The target was a chemotaxis signal transduction protein from Gemmatimonadota. Its binding site was a largely nonpolar surface of strands and proline-rich loops, with a small helical contribution and a few charged side chains.

Target sequence: MSVLAVHAGGAEFGIPADRVREVLRPPPLTRVPAPPPGILGVAQVRGTVLAVMDLGARLGMAPVASDGRLVVVWGRGREAVGLLVDRVVGLAEAEDGESAPPAEAEAALPAGWLAGVSAPAPGRRVALLHLERVLGEEAT

Starting 64-residue minibinder: FNRERNLPGPLTLANVLNYVRGLQVLVREGDDVTDRTIREVARRFPVHVDALEDFYFEVRAAAQ

All structures and outcomes were computed, and statements about binding describe the predicted quality of the interface without support from experiment. In each round, mutations were made in the best design so far, termed the template, and the variant was compared with it.

## Round 1: R21T

Arg21, in binder helix 1, formed a salt bridge with target Glu79. Against the template, the R21T variant lost on predicted affinity. It could not be placed reliably on the target, but threonine is short and uncharged, so loss of the ion pair was the likely cause.

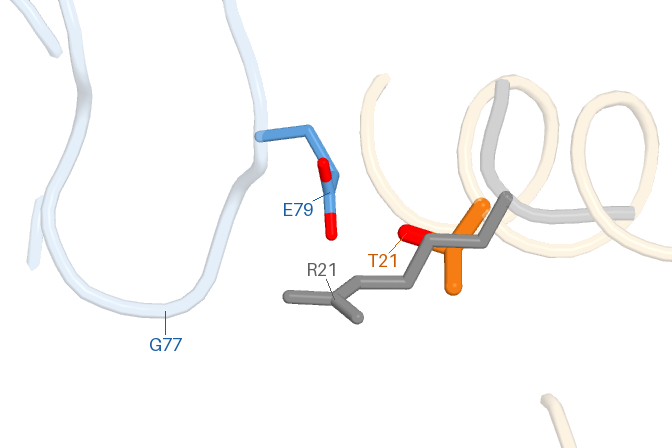
R21T near target Gly77 and Glu79, with the old side chain in gray, the new one in orange and target residues in blue. The close-ups each come from a single predicted structure, whose polar contacts are dashed; only those that persist from model to model count as bonds in the text.

## Round 2: L23W

Leu23, also in binder helix 1, rested against Val49 on a target strand. With L23W, affinity for the target was expected to decrease sharply. No dependable binding mode emerged, possibly because the indole ring needed more room than was available between helix and strand.

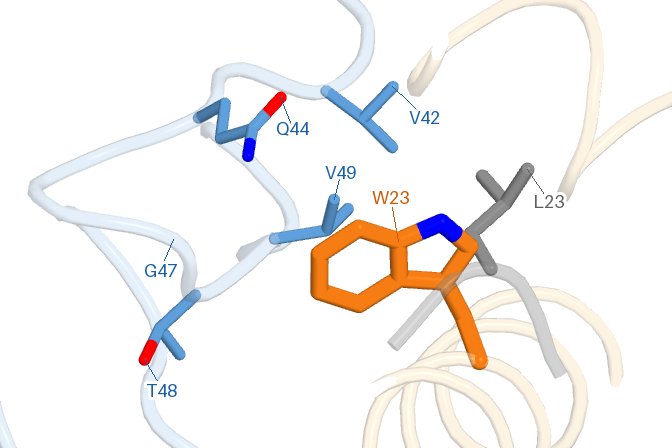
L23W with target Val42, Gln44, Gly47, Thr48 and Val49.

## Round 3: A63L

Ala63, near the end of binder helix 3, only grazed target Gln44. Introducing A63L produced a decline in predicted binding. The variant's placement was uncertain, and the marginal original contact did little to explain the result.

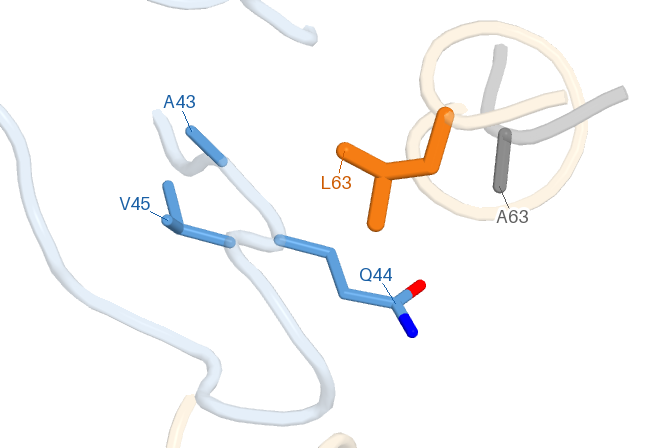
A63L superimposed on the template's pose, with target Ala43, Gln44 and Val45.

## Round 4: L23F

L23F put a phenyl ring in place of the binder leucine that met target Val49. The mutation led to a large predicted affinity loss, and the complex was poorly defined. Together with the tryptophan result, this suggested that the space suited a branched aliphatic side chain better than a larger, rigid ring.

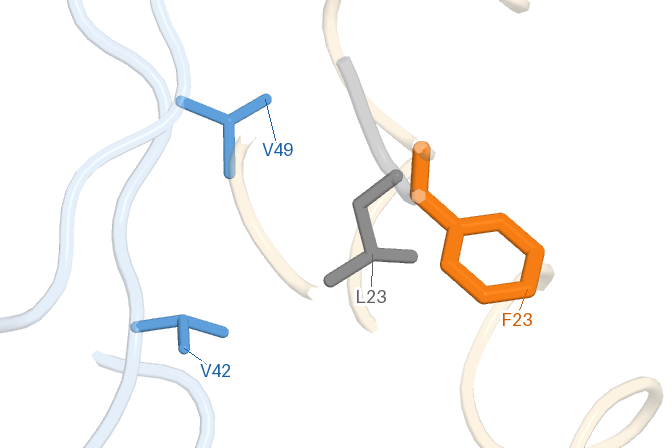
L23F superimposed on the template's pose, with target Val42 and Val49.

## Round 5: G9I/T12L

G9I/T12L altered the binder loop preceding helix 1, where Gly9 had no persistent target contact and Thr12 brushed target Pro36. The change seemed to hurt modelled binding, and no trustworthy arrangement was obtained. Glycine may have permitted a backbone turn, or threonine may have capped the helix, but the two mutations were not tested separately.

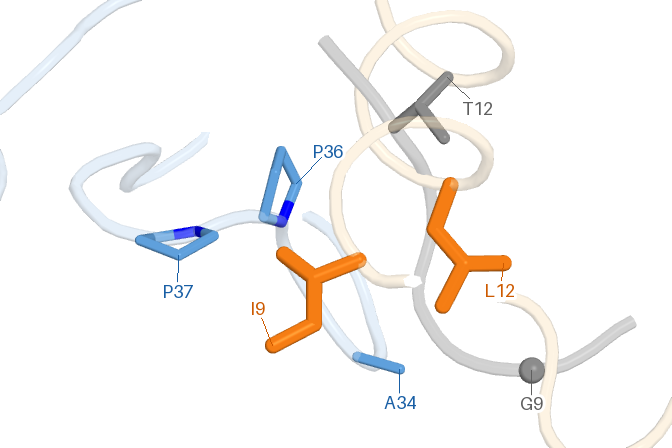
G9I/T12L overlaid on the template's pose, with target Ala34, Pro36 and Pro37.

## Round 6: L17A

Leu17, in binder helix 1, made only glancing contact with target Ala51, Glu79 and Val81. After L17A, the complex was predicted to be about as strong as before, and the template was kept. The alanine had no consistent partner, while binder Leu13 picked up target Pro36. The leucine side chain at position 17 apparently contributed little in this background.

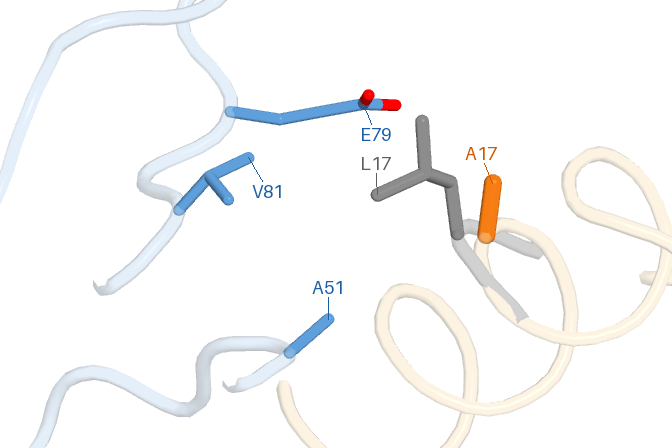
L17A with target Ala51, Glu79 and Val81.

## Round 7: V20I

Val20, in binder helix 1, sat on the target strand formed by Val49, Leu50 and Ala51. The V20I variant lost heavily to the template on computed affinity and had no well-determined position on the target. Isoleucine adds only a methylene group, so the valine probably fitted too closely to leave spare room.

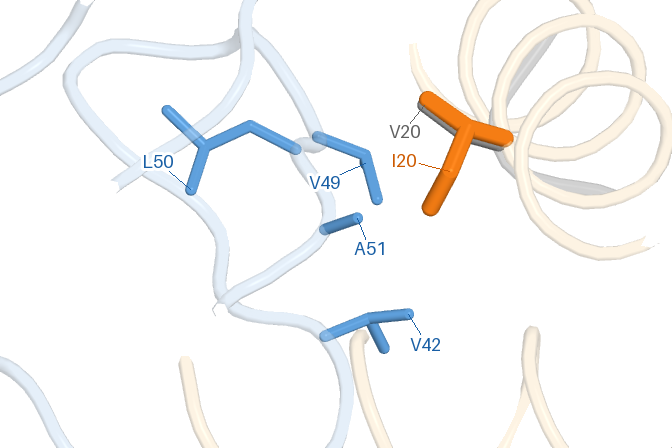
V20I with target Val42, Val49, Leu50 and Ala51.

## Round 8: L17N/V59S

Binder Leu17 lay at the fringe of target Ala51, Glu79 and Val81, and Val59 in binder helix 3 pressed against target Thr30. With L17N/V59S, affinity was expected to decrease. The new contacts could not be assigned reliably. Both mutations made a nonpolar side chain polar, which may have weakened packing, although neither could be singled out.

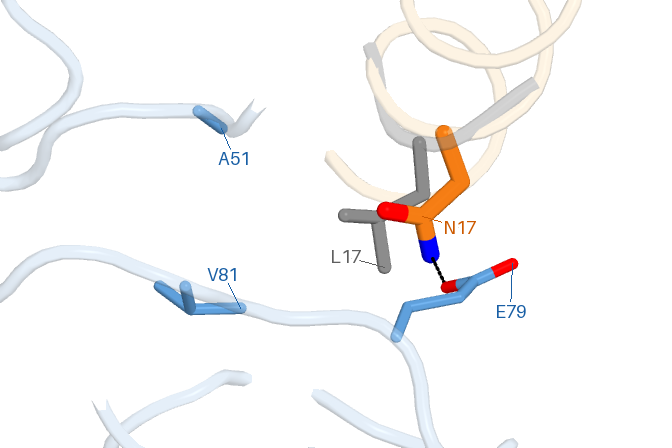
L17N with target Ala51, Glu79 and Val81.

## Round 9: L13I

Leu13, early in binder helix 1, contacted target Ile39. Introducing L13I gave an improvement in predicted binding, and the variant became the template. Ile13 kept that contact and also reached target Pro36 and Arg58, while binder Arg21 added packing against target Glu79. Since the two isomers are equal in size, the benefit probably came from shape, with branching nearer the backbone suiting this patch.

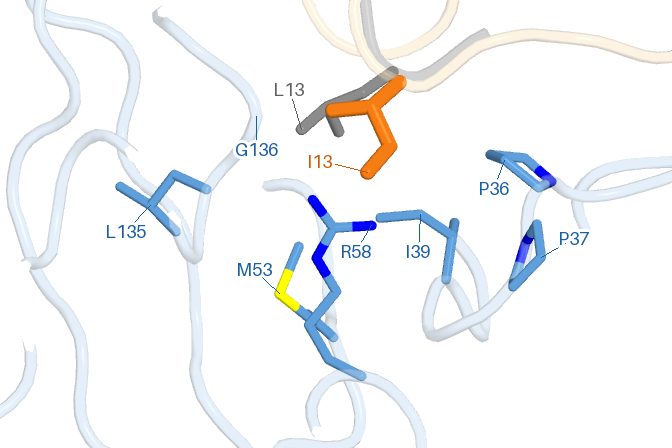
L13I with target Pro36, Ile39, Met53, Arg58 and Leu135.

## Round 10: L17S

In the new template, binder Leu17 leaned on target Glu79. L17S resulted in a predicted affinity loss, with no reliable bound geometry. Because alanine had been tolerated, small size alone was an unlikely explanation. Serine's polarity or lower helix propensity may have mattered, or the position may have become more important after L13I.

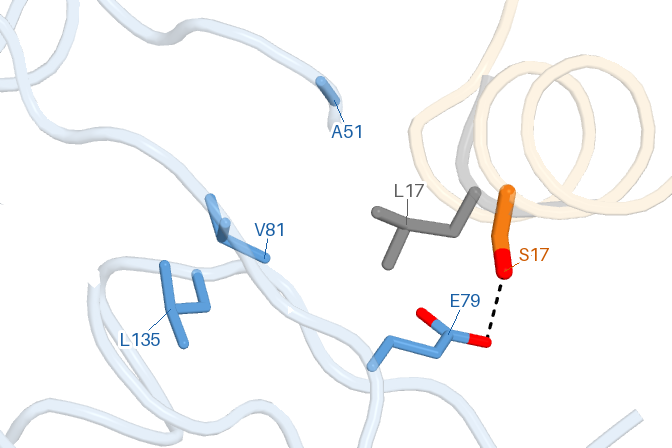
L17S with target Ala51, Glu79, Val81 and Leu135.

## Round 11: R5Y/F55L

Arg5, in the binder's N-terminal loop, had no stable target contact, whereas Phe55 in helix 3 covered target Thr30, Val32 and Pro33. The R5Y/F55L change appeared to help modelled binding greatly, and both mutations were carried forward.

Binder Tyr5 now lay against target Pro33, and binder Leu55 retained only target Val32. Aromatic rings pack favorably on proline, so tyrosine may have taken over that surface while the smaller leucine fitted beside it. The share of each mutation was not resolved.

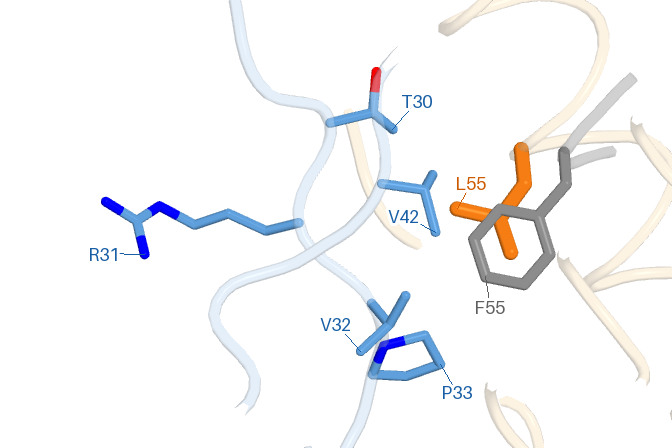
F55L with target Thr30, Arg31, Val32, Pro33 and Val42.

## Round 12: L11S/L23R

Binder loop residue Leu11 touched target Val32 and shared a backbone hydrogen bond with target Ala34, and binder Leu23 met target Val42 and Val49. Owing to L11S/L23R, the complex was predicted to weaken markedly. No credible binding mode remained. Serine would shrink one hydrophobic contact and arginine would bring a charge into another, so either or both could have been responsible.

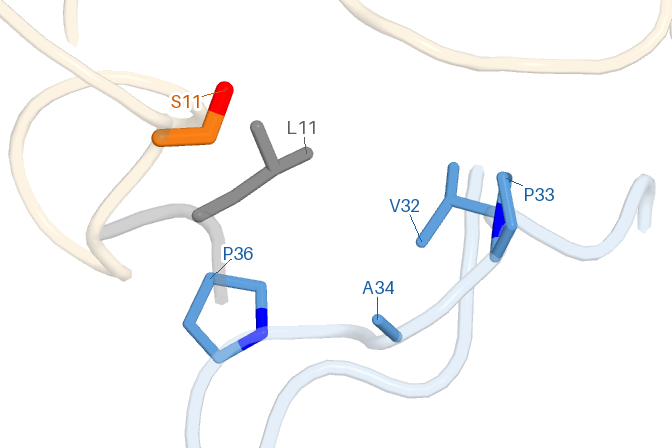
L11S with target Val32, Pro33, Ala34 and Pro36.

## Round 13: L17M/Q24N

In binder helix 1, Leu17 contacted target Glu79, while Gln24 lay against target Val49 and hydrogen-bonded to the backbone of target Gly47 and Val49. The L17M/Q24N variant beat the template on predicted affinity and replaced it.

Met17 still met target Glu79, and Asn24 kept the packing and hydrogen bond at target Val49 but not the bond to Gly47. Binder Ile13, Val20 and Val27 lost contact with target Arg58, Val49 and Gln44, respectively. The contacts therefore did not explain the gain, although a flexible methionine or a shorter amide might have fitted with less strain.

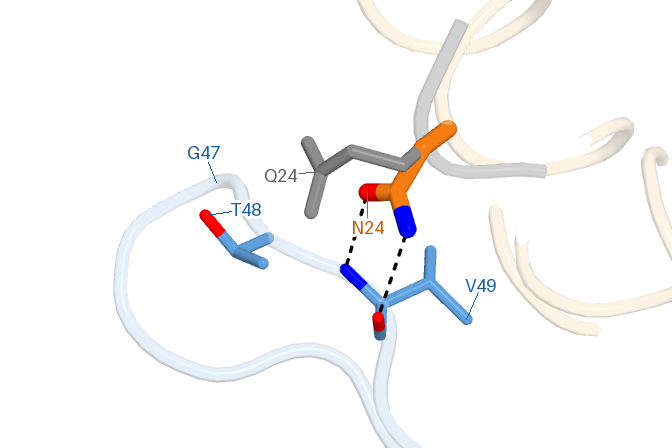
Q24N with target Gly47, Thr48 and Val49.

## Round 14: A51V

The binder's own Ala51, in helix 3, made no sustained contact with the target. With A51V, affinity was expected to increase, and the mutation joined the template. Val51 reached target Pro33, although binder Ile13 lost contact with target Ile39. The added methyl groups plausibly filled a gap beside the proline and buried more nonpolar surface.

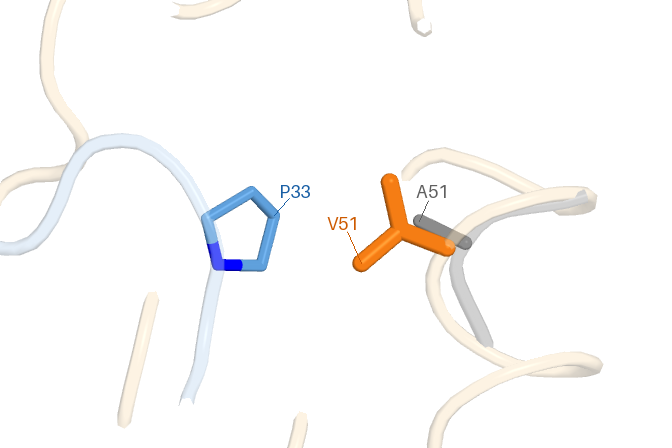
A51V with target Pro33.

## Round 15: L11Y/L55V

Binder Leu11 and Leu55 both rested on target Val32, and Leu11 also had its backbone hydrogen bond to target Ala34. Introducing L11Y/L55V brought a decline in computed binding.

Tyr11 preserved the hydrogen bond but shifted its packing to target Pro33, and Val55 only skimmed target Thr30, Arg31, Val32 and Val42. Binder Ile13 regained target Ile39 and Arg58, which evidently did not compensate. Poorer coverage of target Val32, to which both mutations contributed, was the likely cost.

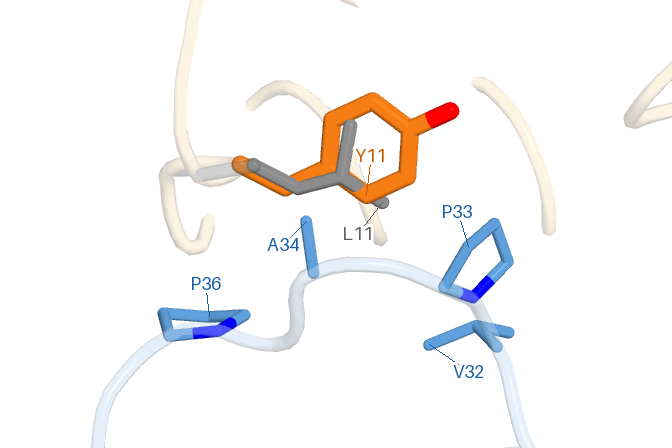
L11Y with target Val32, Pro33, Ala34 and Pro36.

## Round 16: D31P

Asp31 lay in the binder loop following helix 1 and had no regular target partner. The D31P change seemed to do essentially nothing to predicted binding and was not retained. Proline likewise stayed clear of the target, which suggested that neither charge nor rigidity here mattered much to the interface.

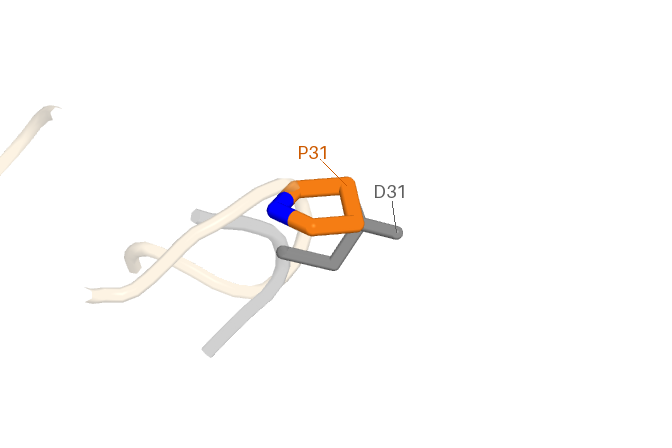
D31P, with no target residue near enough to be drawn.

## Round 17: F1W/N24F

Phe1, at the binder's N terminus, lightly touched target Ala34, and binder Asn24 packed against target Val49 while hydrogen-bonding to its backbone. Owing to F1W/N24F, the modelled complex weakened.

Trp1 settled on target Pro33 and Phe24 on target Thr48, while binder Val20 and Val27 recovered target Val49 and Gln44, respectively. A phenyl ring cannot replace the amide's hydrogen bond, and that loss may have outweighed the added packing. An effect of the tryptophan could not be excluded.

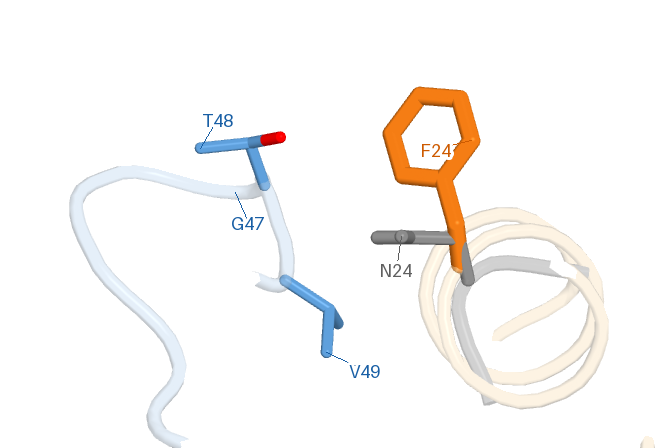
N24F with target Gly47, Thr48 and Val49.

## Round 18: V16L/E58Y

Val16, in binder helix 1, contacted target Pro36 and Ile39, and Glu58, in binder helix 3, lay against target Thr30. Against the template, the V16L/E58Y variant lost on predicted affinity.

Leu16 kept target Ile39 but exchanged Pro36 for Val32 and Ala51, while Tyr58 stayed on target Thr30. Binder Leu11 gained target Pro36 and binder Ile13 regained target Ile39, but binder Leu23 lost target Val42. The longer leucine may have shifted helix 1, although its effect was not separated from that of the tyrosine.

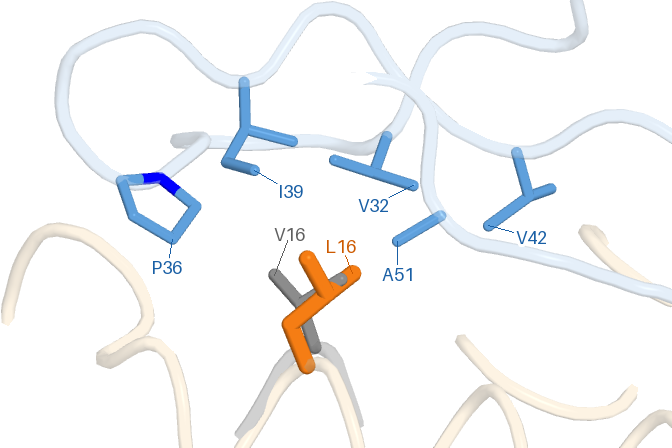
V16L with target Val32, Pro36, Ile39, Val42 and Ala51.

## Final design and target preferences

The best design was the template established in round 14. It carried R5Y/L13I/L17M/Q24N/A51V/F55L, had a confidently modelled interface and ranked far above the starting design in predicted binding.

Final sequence: FNREYNLPGPLTIANVMNYVRGLNVLVREGDDVTDRTIREVARRFPVHVDVLEDLYFEVRAAAQ

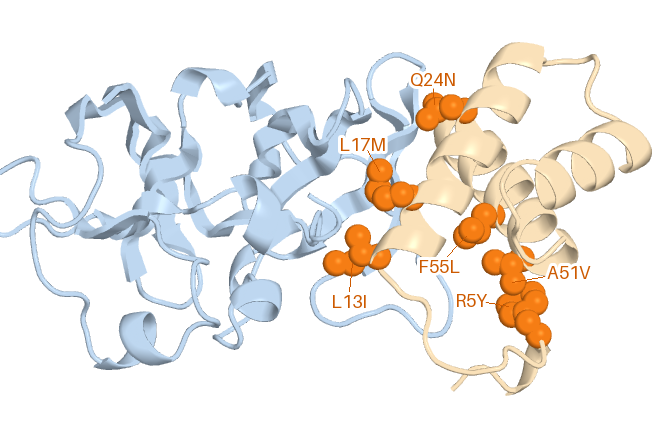
The whole final complex, with the target in pale blue, the binder in pale orange and side chains that differ from the start as orange spheres.

Along binder helix 1, the predictions favored closely sized aliphatic side chains: Ile13 and Val16 on the target loop bearing Pro36 and Ile39, Val20 on target Leu50 and Ala51, and Leu23 on target Val42 and Val49. Beside this packing, they favored a positive charge at binder position 21 to pair with target Glu79 and an amide at position 24 to bond with the backbone of target Val49. Binder position 17 accepted nonpolar residues of several sizes.

On the target loop from Thr30 to Ala34, the preferred arrangement placed binder Tyr5, Leu7 and Val51 around target Pro33, and binder Leu11 and Leu55 on target Val32. The backbone of binder Leu11 bonded to target Ala34, binder Glu58 and Val59 covered target Thr30, and Val59 also reached target Gln44.

The predictions most strongly disfavored isoleucine at binder position 20 and aromatic rings at 23, and they also penalized serine at 17, threonine at 21 and leucine at 63. Paired mutations argued, less directly, against making nonpolar contacts polar, uncovering target Val32, giving up the hydrogen bond to target Val49, or enlarging binder residues 9 and 12 or 16 and 58. Overall, side chains that matched the local shape appeared to serve predicted binding better than additional contacts alone.